The target was the KEOPS complex Pcc1-like subunit from Halobacteria.

Target sequence: MNRQTATVVATLTVRVPLGASGSLVDGAARVVDRTGAVARLEELTVRTVAPGLNDTTVDCRVRFEPADDASDERVRARLEDGVGVLAVEAVDSVEGDPPVVDTDPVRTG

Starting nanobody sequence: QLQLVESGGGLVQAGGSMRLSCAASRNIGINAMGWHRQAPGKQRELVAKIVDDETFYADSVKGRFTISRDNTKNTVYLQMNSLKVEDTAVYYCAAGDLSSLKYYWGQGTQVTVSS

Here is the predicted structure of the unmutated complex.
Amino acid sequence: MNRQTATVVATLTVRVPLGASGSLVDGAARVVDRTGAVARLEELTVRTVAPGLNDTTVDCRVRFEPADDASDERVRARLEDGVGVLAVEAVDSVEGDPPVVDTDPVRTG
Amino acid sequence: QLQLVESGGGLVQAGGSMRLSCAASRNIGINAMGWHRQAPGKQRELVAKIVDDETFYADSVKGRFTISRDNTKNTVYLQMNSLKVEDTAVYYCAAGDLSSLKYYWGQGTQVTVSS
Repeated sequence: MNRQTATVVATLTVRVPLGASGSLVDGAARVVDRTGAVARLEELTVRTVAPGLNDTTVDCRVRFEPADDASDERVRARLEDGVGVLAVEAVDSVEGDPPVVDTDPVRTG
Repeated sequence: QLQLVESGGGLVQAGGSMRLSCAASRNIGINAMGWHRQAPGKQRELVAKIVDDETFYADSVKGRFTISRDNTKNTVYLQMNSLKVEDTAVYYCAAGDLSSLKYYWGQGTQVTVSS
């Protein structure tokens, strides 16, 4: 039974408001990280940007630790429900390798 | 650098309540805080988080758990009500600095729910 360290790679389009703090990358990361799909965002790469009057549309590729072991379909749905997520083009779980997880107890009591 | 100081946890009977607290050592630049848990032999899972005043709850805890943040203390709380035996786990506080994509974890606190 494999149960550790799943990783998801997704391509999606997000809206970053003009007044958002930080860089455009910071704004996109907040949009992705606040979805119900993401436990920990690992990488975000901006692919294209489309500036608008009050926001910027950012097409990005992300790698993240998912919130749980849900299917790609459920992960996609959670991403799509995220505030500021305009579209999800692809979702792929990368779990061919066993997770690199310390299976020894931290405490030896 | 960021330090997380957790408090709470322990033993509680099913149906009971418990509140976890996690204080971060700095309050500026932290835009994601939340709680994760890991039961023995299971994958760590997100329980609840706050990002820019948006909250998320795992389906298994919706309606029973409430996450809140006190920005004046840079502290996040997890109020756990109607506890079930399956809530037994080590609960970890997590905080994210999304400008650097660095996540920080507390040491974890054991929550044990007895029937």

However plausible they look, the structures and binding effects described here were all computed, not measured.

The first mutant put histidine in place of Lys49 in the binder's CDR2 and tryptophan in place of Tyr103 in CDR3 (numbered sequentially along the chain). Lys49 had hydrogen-bonded to the target backbone at Asp33, Thr35 and Val38, while Tyr103 had bonded to target Asp33 and rested on Arg40. The predicted binding call was a large loss. No reliable pose emerged, so contacts could not explain it, and neither mutation could be blamed alone.

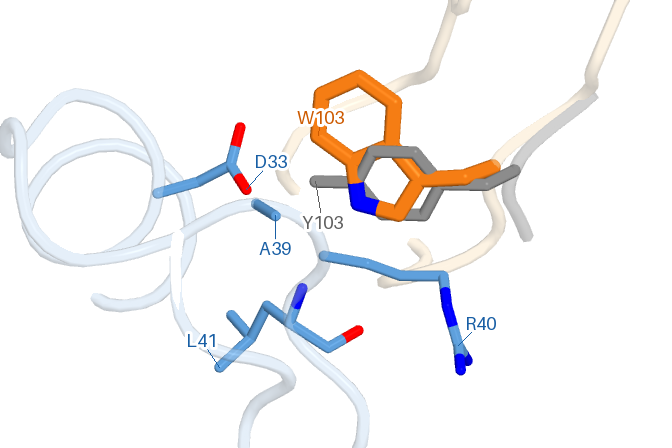
Tryptophan in place of Tyr103, overlaid on the earlier pose, with the old side chain gray, the new one orange and target Asp33, Ala39, Arg40 and Leu41 blue. In every panel, a dashed line is a polar contact in that particular model; the text goes by what most predictions agree on, which may be fewer bonds.

Next came isoleucine in place of Val51 and serine in place of Asp52, both in CDR2. The valine had leaned on target Arg34, and the aspartate had formed a salt bridge with Arg30. Judged against the working design, still the starting sequence, the pair diminished predicted binding. The mutant could not be placed with confidence. Removing a negative charge beside these arginines may have hurt, though so may the extra bulk.

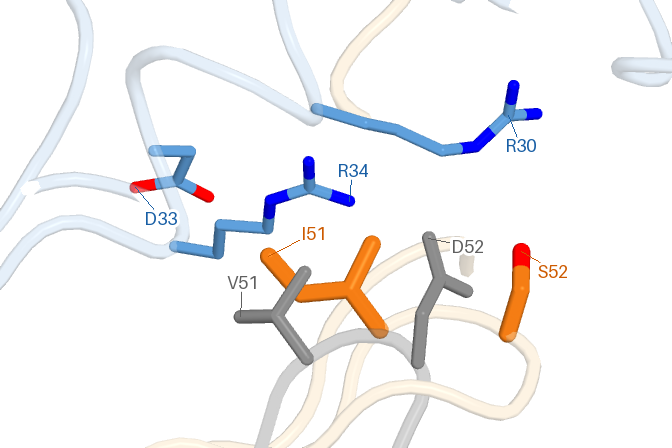
Isoleucine in place of Val51 and serine in place of Asp52, near target Arg30, Asp33 and Arg34.

Aspartate in place of Lys49 was then paired with glutamate in place of Leu98. The lysine had bonded to the target backbone, and the CDR3 leucine had covered Ala29, Arg30 and Asp33 on the target's helix. This mutant likely ranked far below the working design as a binder. Its pose was uncertain, but carboxylates cannot donate lysine's hydrogen bonds, and either might have been repelled by target Asp33.

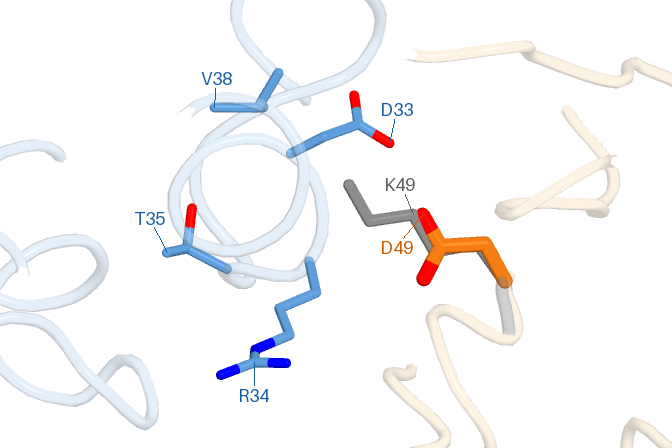
Aspartate in place of Lys49, overlaid on the earlier pose beside target Asp33, Arg34, Thr35 and Val38.

In CDR1, proline went in place of Ala32, which had only grazed target Asp33. This mutant was predicted to bind more tightly and became the working design. Pro32 settled against Asp33 as the pose shifted. Binder Lys49 gained a salt bridge to that aspartate while losing its bond to Thr35, and binder Ile30 and Leu101 reached target Arg30 and Glu42, respectively. The ring probably filled space that alanine had left open.

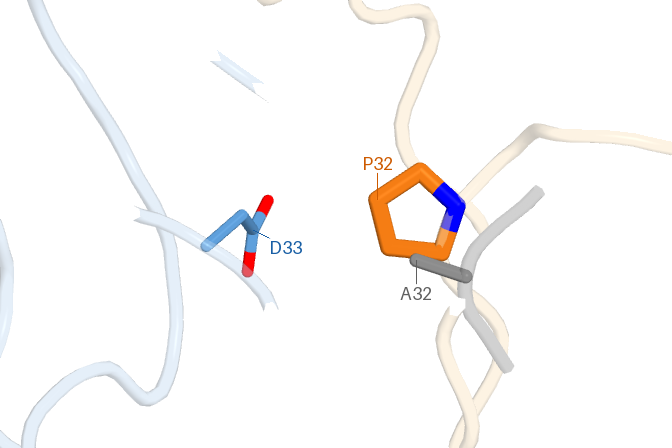
Proline in place of Ala32, beside target Asp33.

The next mutant carried tyrosine in place of Phe56 in CDR2 and serine in place of Leu101 in CDR3. Phe56 had touched target loop residues Gly36 and Ala67, and Leu101 had lain along the target strand from Leu41 to Glu43. Given these mutations, binding was expected to fall far short of the working design's. There was no dependable pose. Lost leucine packing was a plausible cause, but the tyrosine could have contributed.

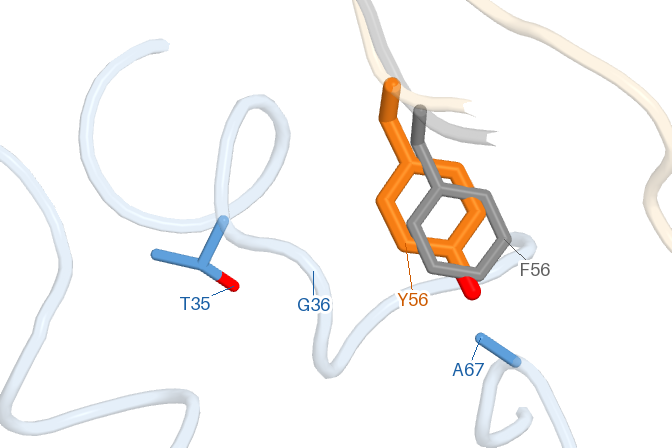
Tyrosine in place of Phe56, near target Thr35, Gly36 and Ala67.

Histidine in place of Phe56 changed only the ring that had met target Gly36 and Ala67. The computed call was a gain, and the mutation was kept. His56 hydrogen-bonded to the backbone of target Arg34 and nestled against Thr35 and Gly36. Backbone groups at a helix end often lack partners, which may be why a smaller, polar ring suited this spot.

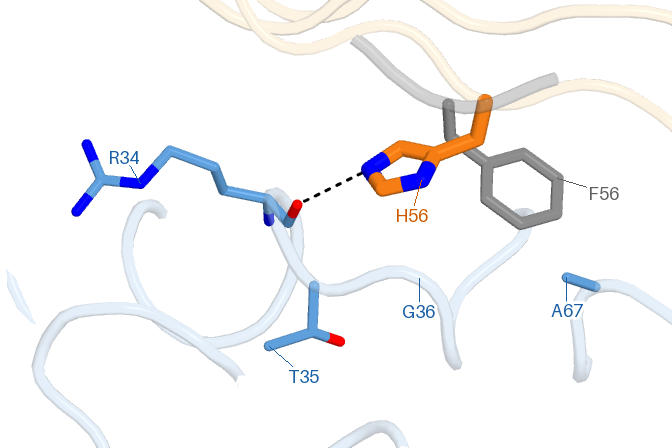
Histidine in place of Phe56, with target Arg34, Thr35, Gly36 and Ala67.

Glutamine was then put in place of Gly96, a CDR3 residue with no lasting target contact. Compared with the working design, it conferred improved binding in the model and was carried forward. Gln96 lay against target Leu41 and hydrogen-bonded to its backbone. The pose moved, giving binder His56 a bond to the target's Thr35 backbone, while binder Tyr103 lost its bond to Asp33 and some packing on target Arg34 and Glu42 disappeared. The new hold on the strand apparently outweighed those losses.

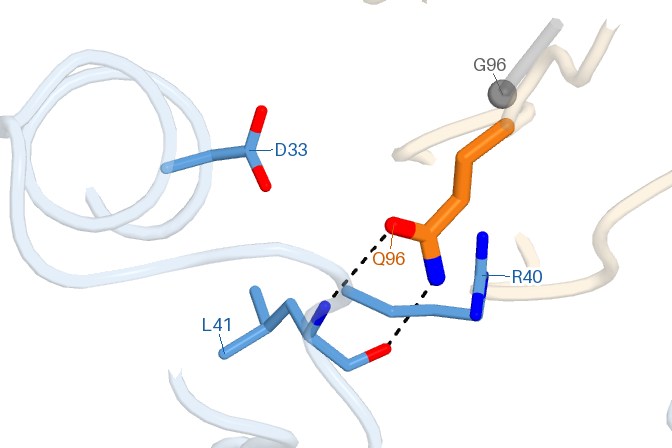
Glutamine in place of Gly96, near target Asp33, Arg40 and Leu41.

Isoleucine in place of Gln96 followed, replacing the amide that had bonded to target Leu41. With it, the binder likely ranked below the working design. Ile96 scarcely reached target Asp33 and Leu41. The shifted pose gained polar contacts to target Arg30, but binder Pro32 and Leu98 came away from Asp33. This suggested that position 96 needed glutamine's reach and hydrogen bonding more than bulk.

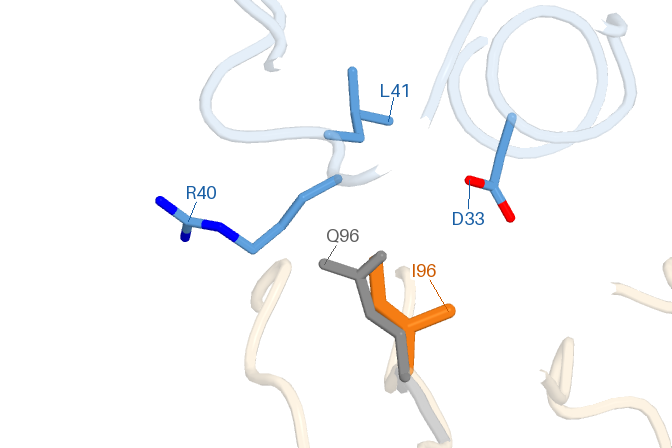
Isoleucine in place of Gln96, near target Asp33, Arg40 and Leu41.

Back in CDR1, serine went in place of Ile30, which had rested against target Arg30. The mutant was predicted to bind about as well as the working design and was not adopted. Ser30 hydrogen-bonded to the arginine through both backbone and side chain, and binder Asp52 formed a salt bridge with it. Polar contacts seemed an even trade for the lost packing.

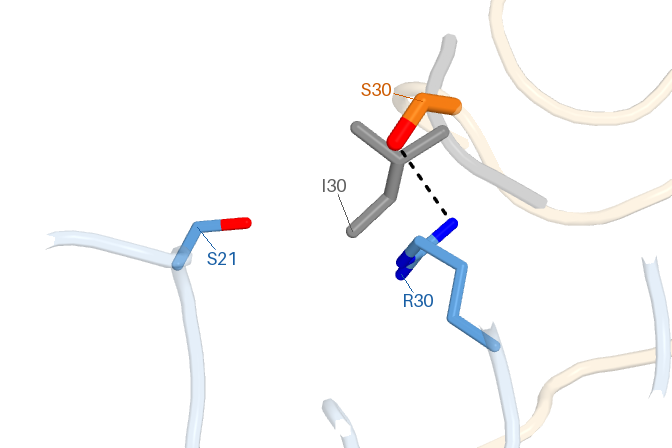
Serine in place of binder Ile30, with target Ser21 and Arg30.

In CDR3, asparagine in place of Ser99 came together with proline in place of Tyr103. The serine had hydrogen-bonded to target Asp26, and the tyrosine had lain against Arg40. The mutant was expected to fall well short of the working design. Both new residues only brushed those partners, and binder His56 lost its bond to target Thr35. Either weakened contact could have mattered, as could proline's constraint on the backbone.

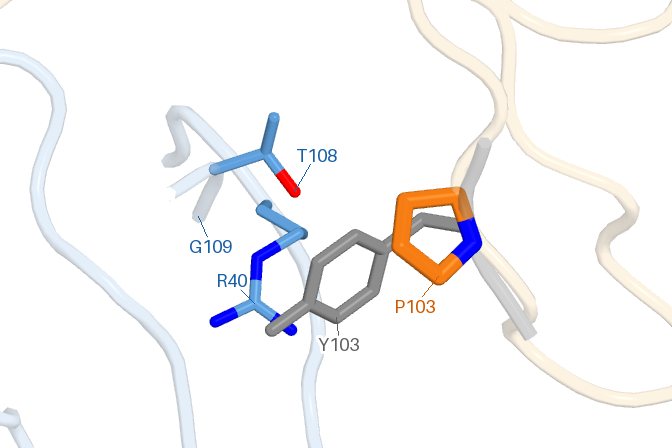
Proline in place of Tyr103, near target Arg40, Thr108 and Gly109.

Arginine in place of Tyr103 exchanged the ring beside target Arg40 for a long, charged side chain. The predicted call was a loss. Arg103 still contacted Arg40 and made a salt bridge with target Glu65, but the His56 bond to target Thr35 went. Repulsion between the neighboring arginines probably offset the new bridge.

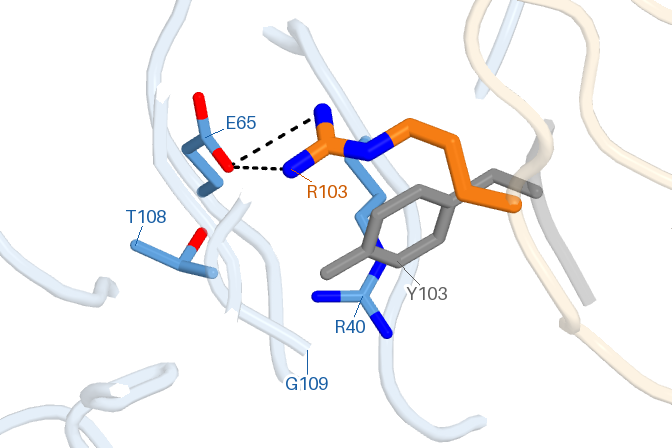
Arginine in place of Tyr103, with target Arg40 and Glu65.

Isoleucine was tried in place of Leu101, which had fitted against target Leu41 and Glu43. Judged against the working design, it greatly diminished modelled binding. Ile101 met Leu41 and Glu42 instead, and the pose shifted, separating binder Leu98 from target Asp33 and breaking the His56 bond to Thr35. Branching nearer the backbone apparently spoiled a close fit on the strand.

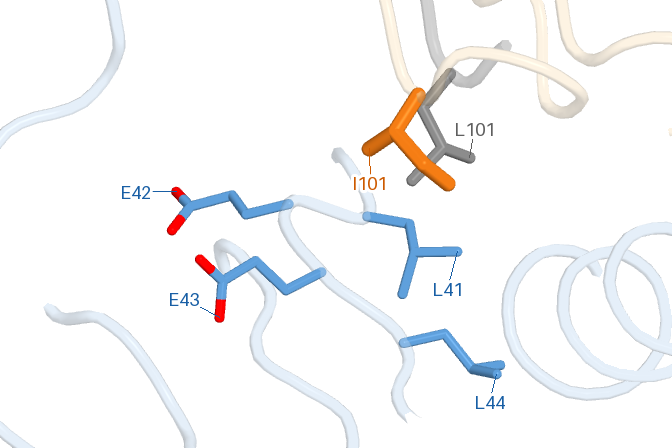
Isoleucine in place of Leu101, along target Leu41 to Leu44.

Leucine in place of Tyr103 set an aliphatic group where the ring had met target Arg40. This mutant likely ranked far below the working design. Leu103 still touched Arg40, although binder His56 again lost its bond to target Thr35. The contacts hardly explained so large a drop, but a flat ring may lie against arginine better than a branched chain does.

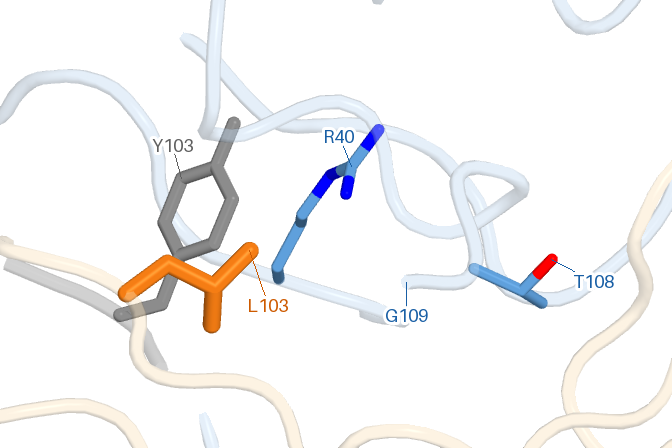
Leucine in place of Tyr103, near target Arg40, Thr108 and Gly109.

Aspartate in place of Tyr103 offered the same neighbor, target Arg40, an opposite charge. The mutant was predicted to bind much more loosely. Asp103 did form a salt bridge with Arg40, while binder Leu98 lost contact with target Ala29. The ion pair presumably could not repay the loss of the ring and the cost of stripping water from a carboxylate.

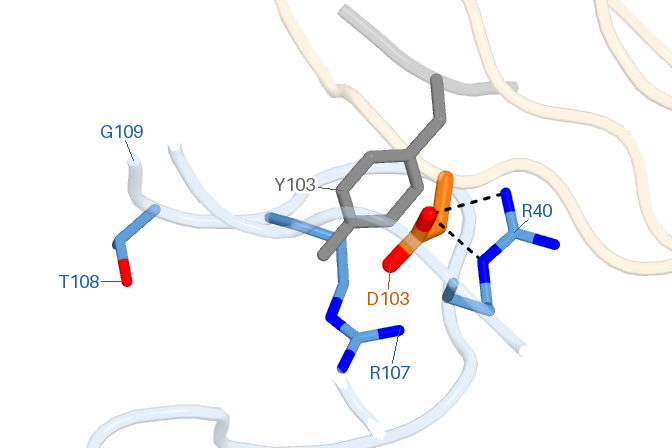
Aspartate in place of Tyr103, with target Arg40 and Arg107 to Gly109.

Alanine in place of Pro32 was then combined with aspartate in place of Tyr103, replacing the rings that had rested on target Asp33 and Arg40. Given both, binding was expected to lag far behind the working design's. Ala32 made only a glancing contact, and Asp103 again paired with Arg40. In the shifted pose, binder Asp52 and Glu54 engaged target Arg30 and Arg34, but His56 lost its Thr35 bond. Since the aspartate alone had already cost heavily, alanine's share was unclear.

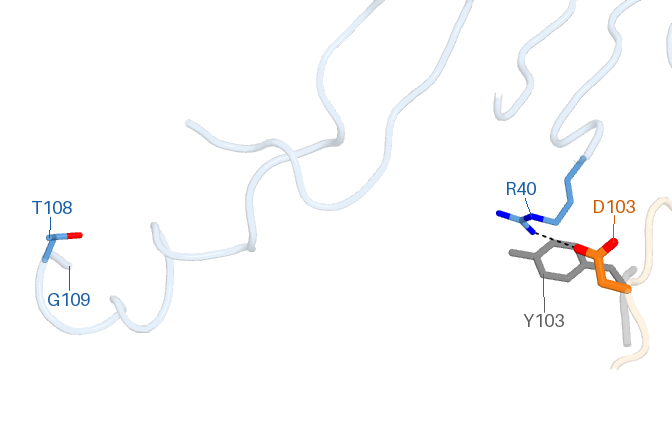
Aspartate in place of Tyr103, near target Arg40, Thr108 and Gly109.

Another mutant had serine in place of Pro32 and glycine in place of Asp53. The proline had pressed on target Asp33, whereas Asp53, in CDR2, had no persistent partner. The computed call was a gain, and both mutations entered the working design. Ser32 hydrogen-bonded to Asp33, Gly53 made no stable contact, and the pose adjusted, with binder Asp52 bridging to target Arg30. The new hydrogen bond, a more flexible CDR2, or both could have been responsible.

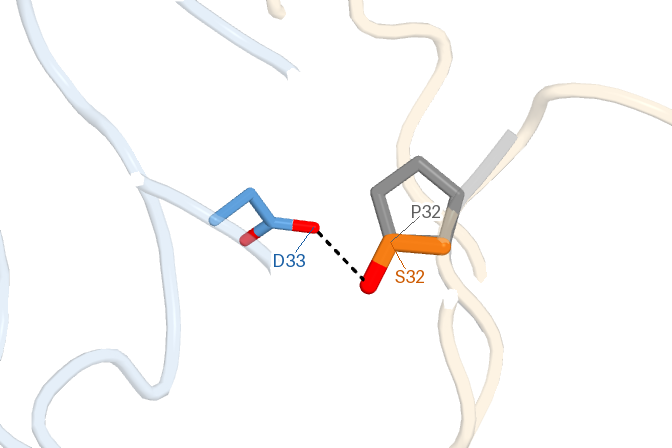
Serine in place of Pro32, beside target Asp33.

Glycine then went in place of both Asp52 and Tyr103. The aspartate had formed salt bridges with target Arg30 and Arg34, and the tyrosine had covered Arg40. Relative to the working design, predicted binding was sharply diminished. Neither glycine held on to the target, and the binder shifted, gaining contacts through His36, Leu46 and Asp59 while His56 lost its bonds to the target backbone. Giving up holds on helix and strand together was the likely cause, though their shares could not be separated.

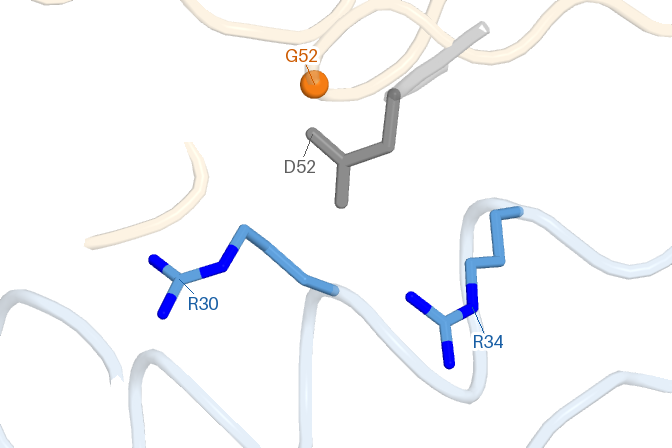
Glycine in place of Asp52, with target Arg30 and Arg34.

The best design overall carried serine in place of Ala32, glycine in place of Asp53, histidine in place of Phe56 and glutamine in place of Gly96. It was predicted to bind far better than the start, with a confidently modelled interface.

Final sequence: QLQLVESGGGLVQAGGSMRLSCAASRNIGINSMGWHRQAPGKQRELVAKIVDGETHYADSVKGRFTISRDNTKNTVYLQMNSLKVEDTAVYYCAAQDLSSLKYYWGQGTQVTVSS

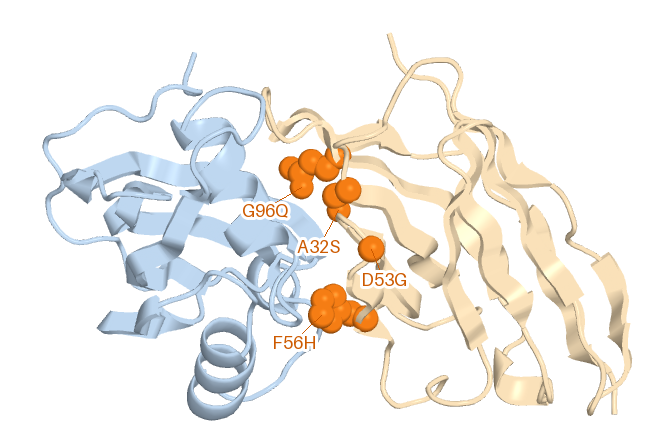
The whole final complex, with the target pale blue, the binder pale orange and the side chains that differ from the start as orange spheres.

Along the target's helix and the loop after it, the predictions favored well-placed polar groups. Binder Ser32 and Lys49 engaged target Asp33, the acidic Asp52 paired with target Arg30 and Arg34, and Lys49 and His56 hydrogen-bonded to the target backbone, with binder Val51 and Leu98 adding nonpolar packing. Along the strand, they favored a long hydrogen-bonding side chain at binder position 96 for the backbone of target Leu41, leucine at 101 against Leu41 and Glu43, and tyrosine at 103 against Arg40. Binder position 30 accepted either isoleucine or serine.

The predictions argued against isoleucine at 96 or 101, and against trading Tyr103 for an aliphatic or charged residue, even one that made a salt bridge. They also favored keeping Lys49, Asp52 and Leu98, though less certainly, because these were only ever changed alongside another mutation.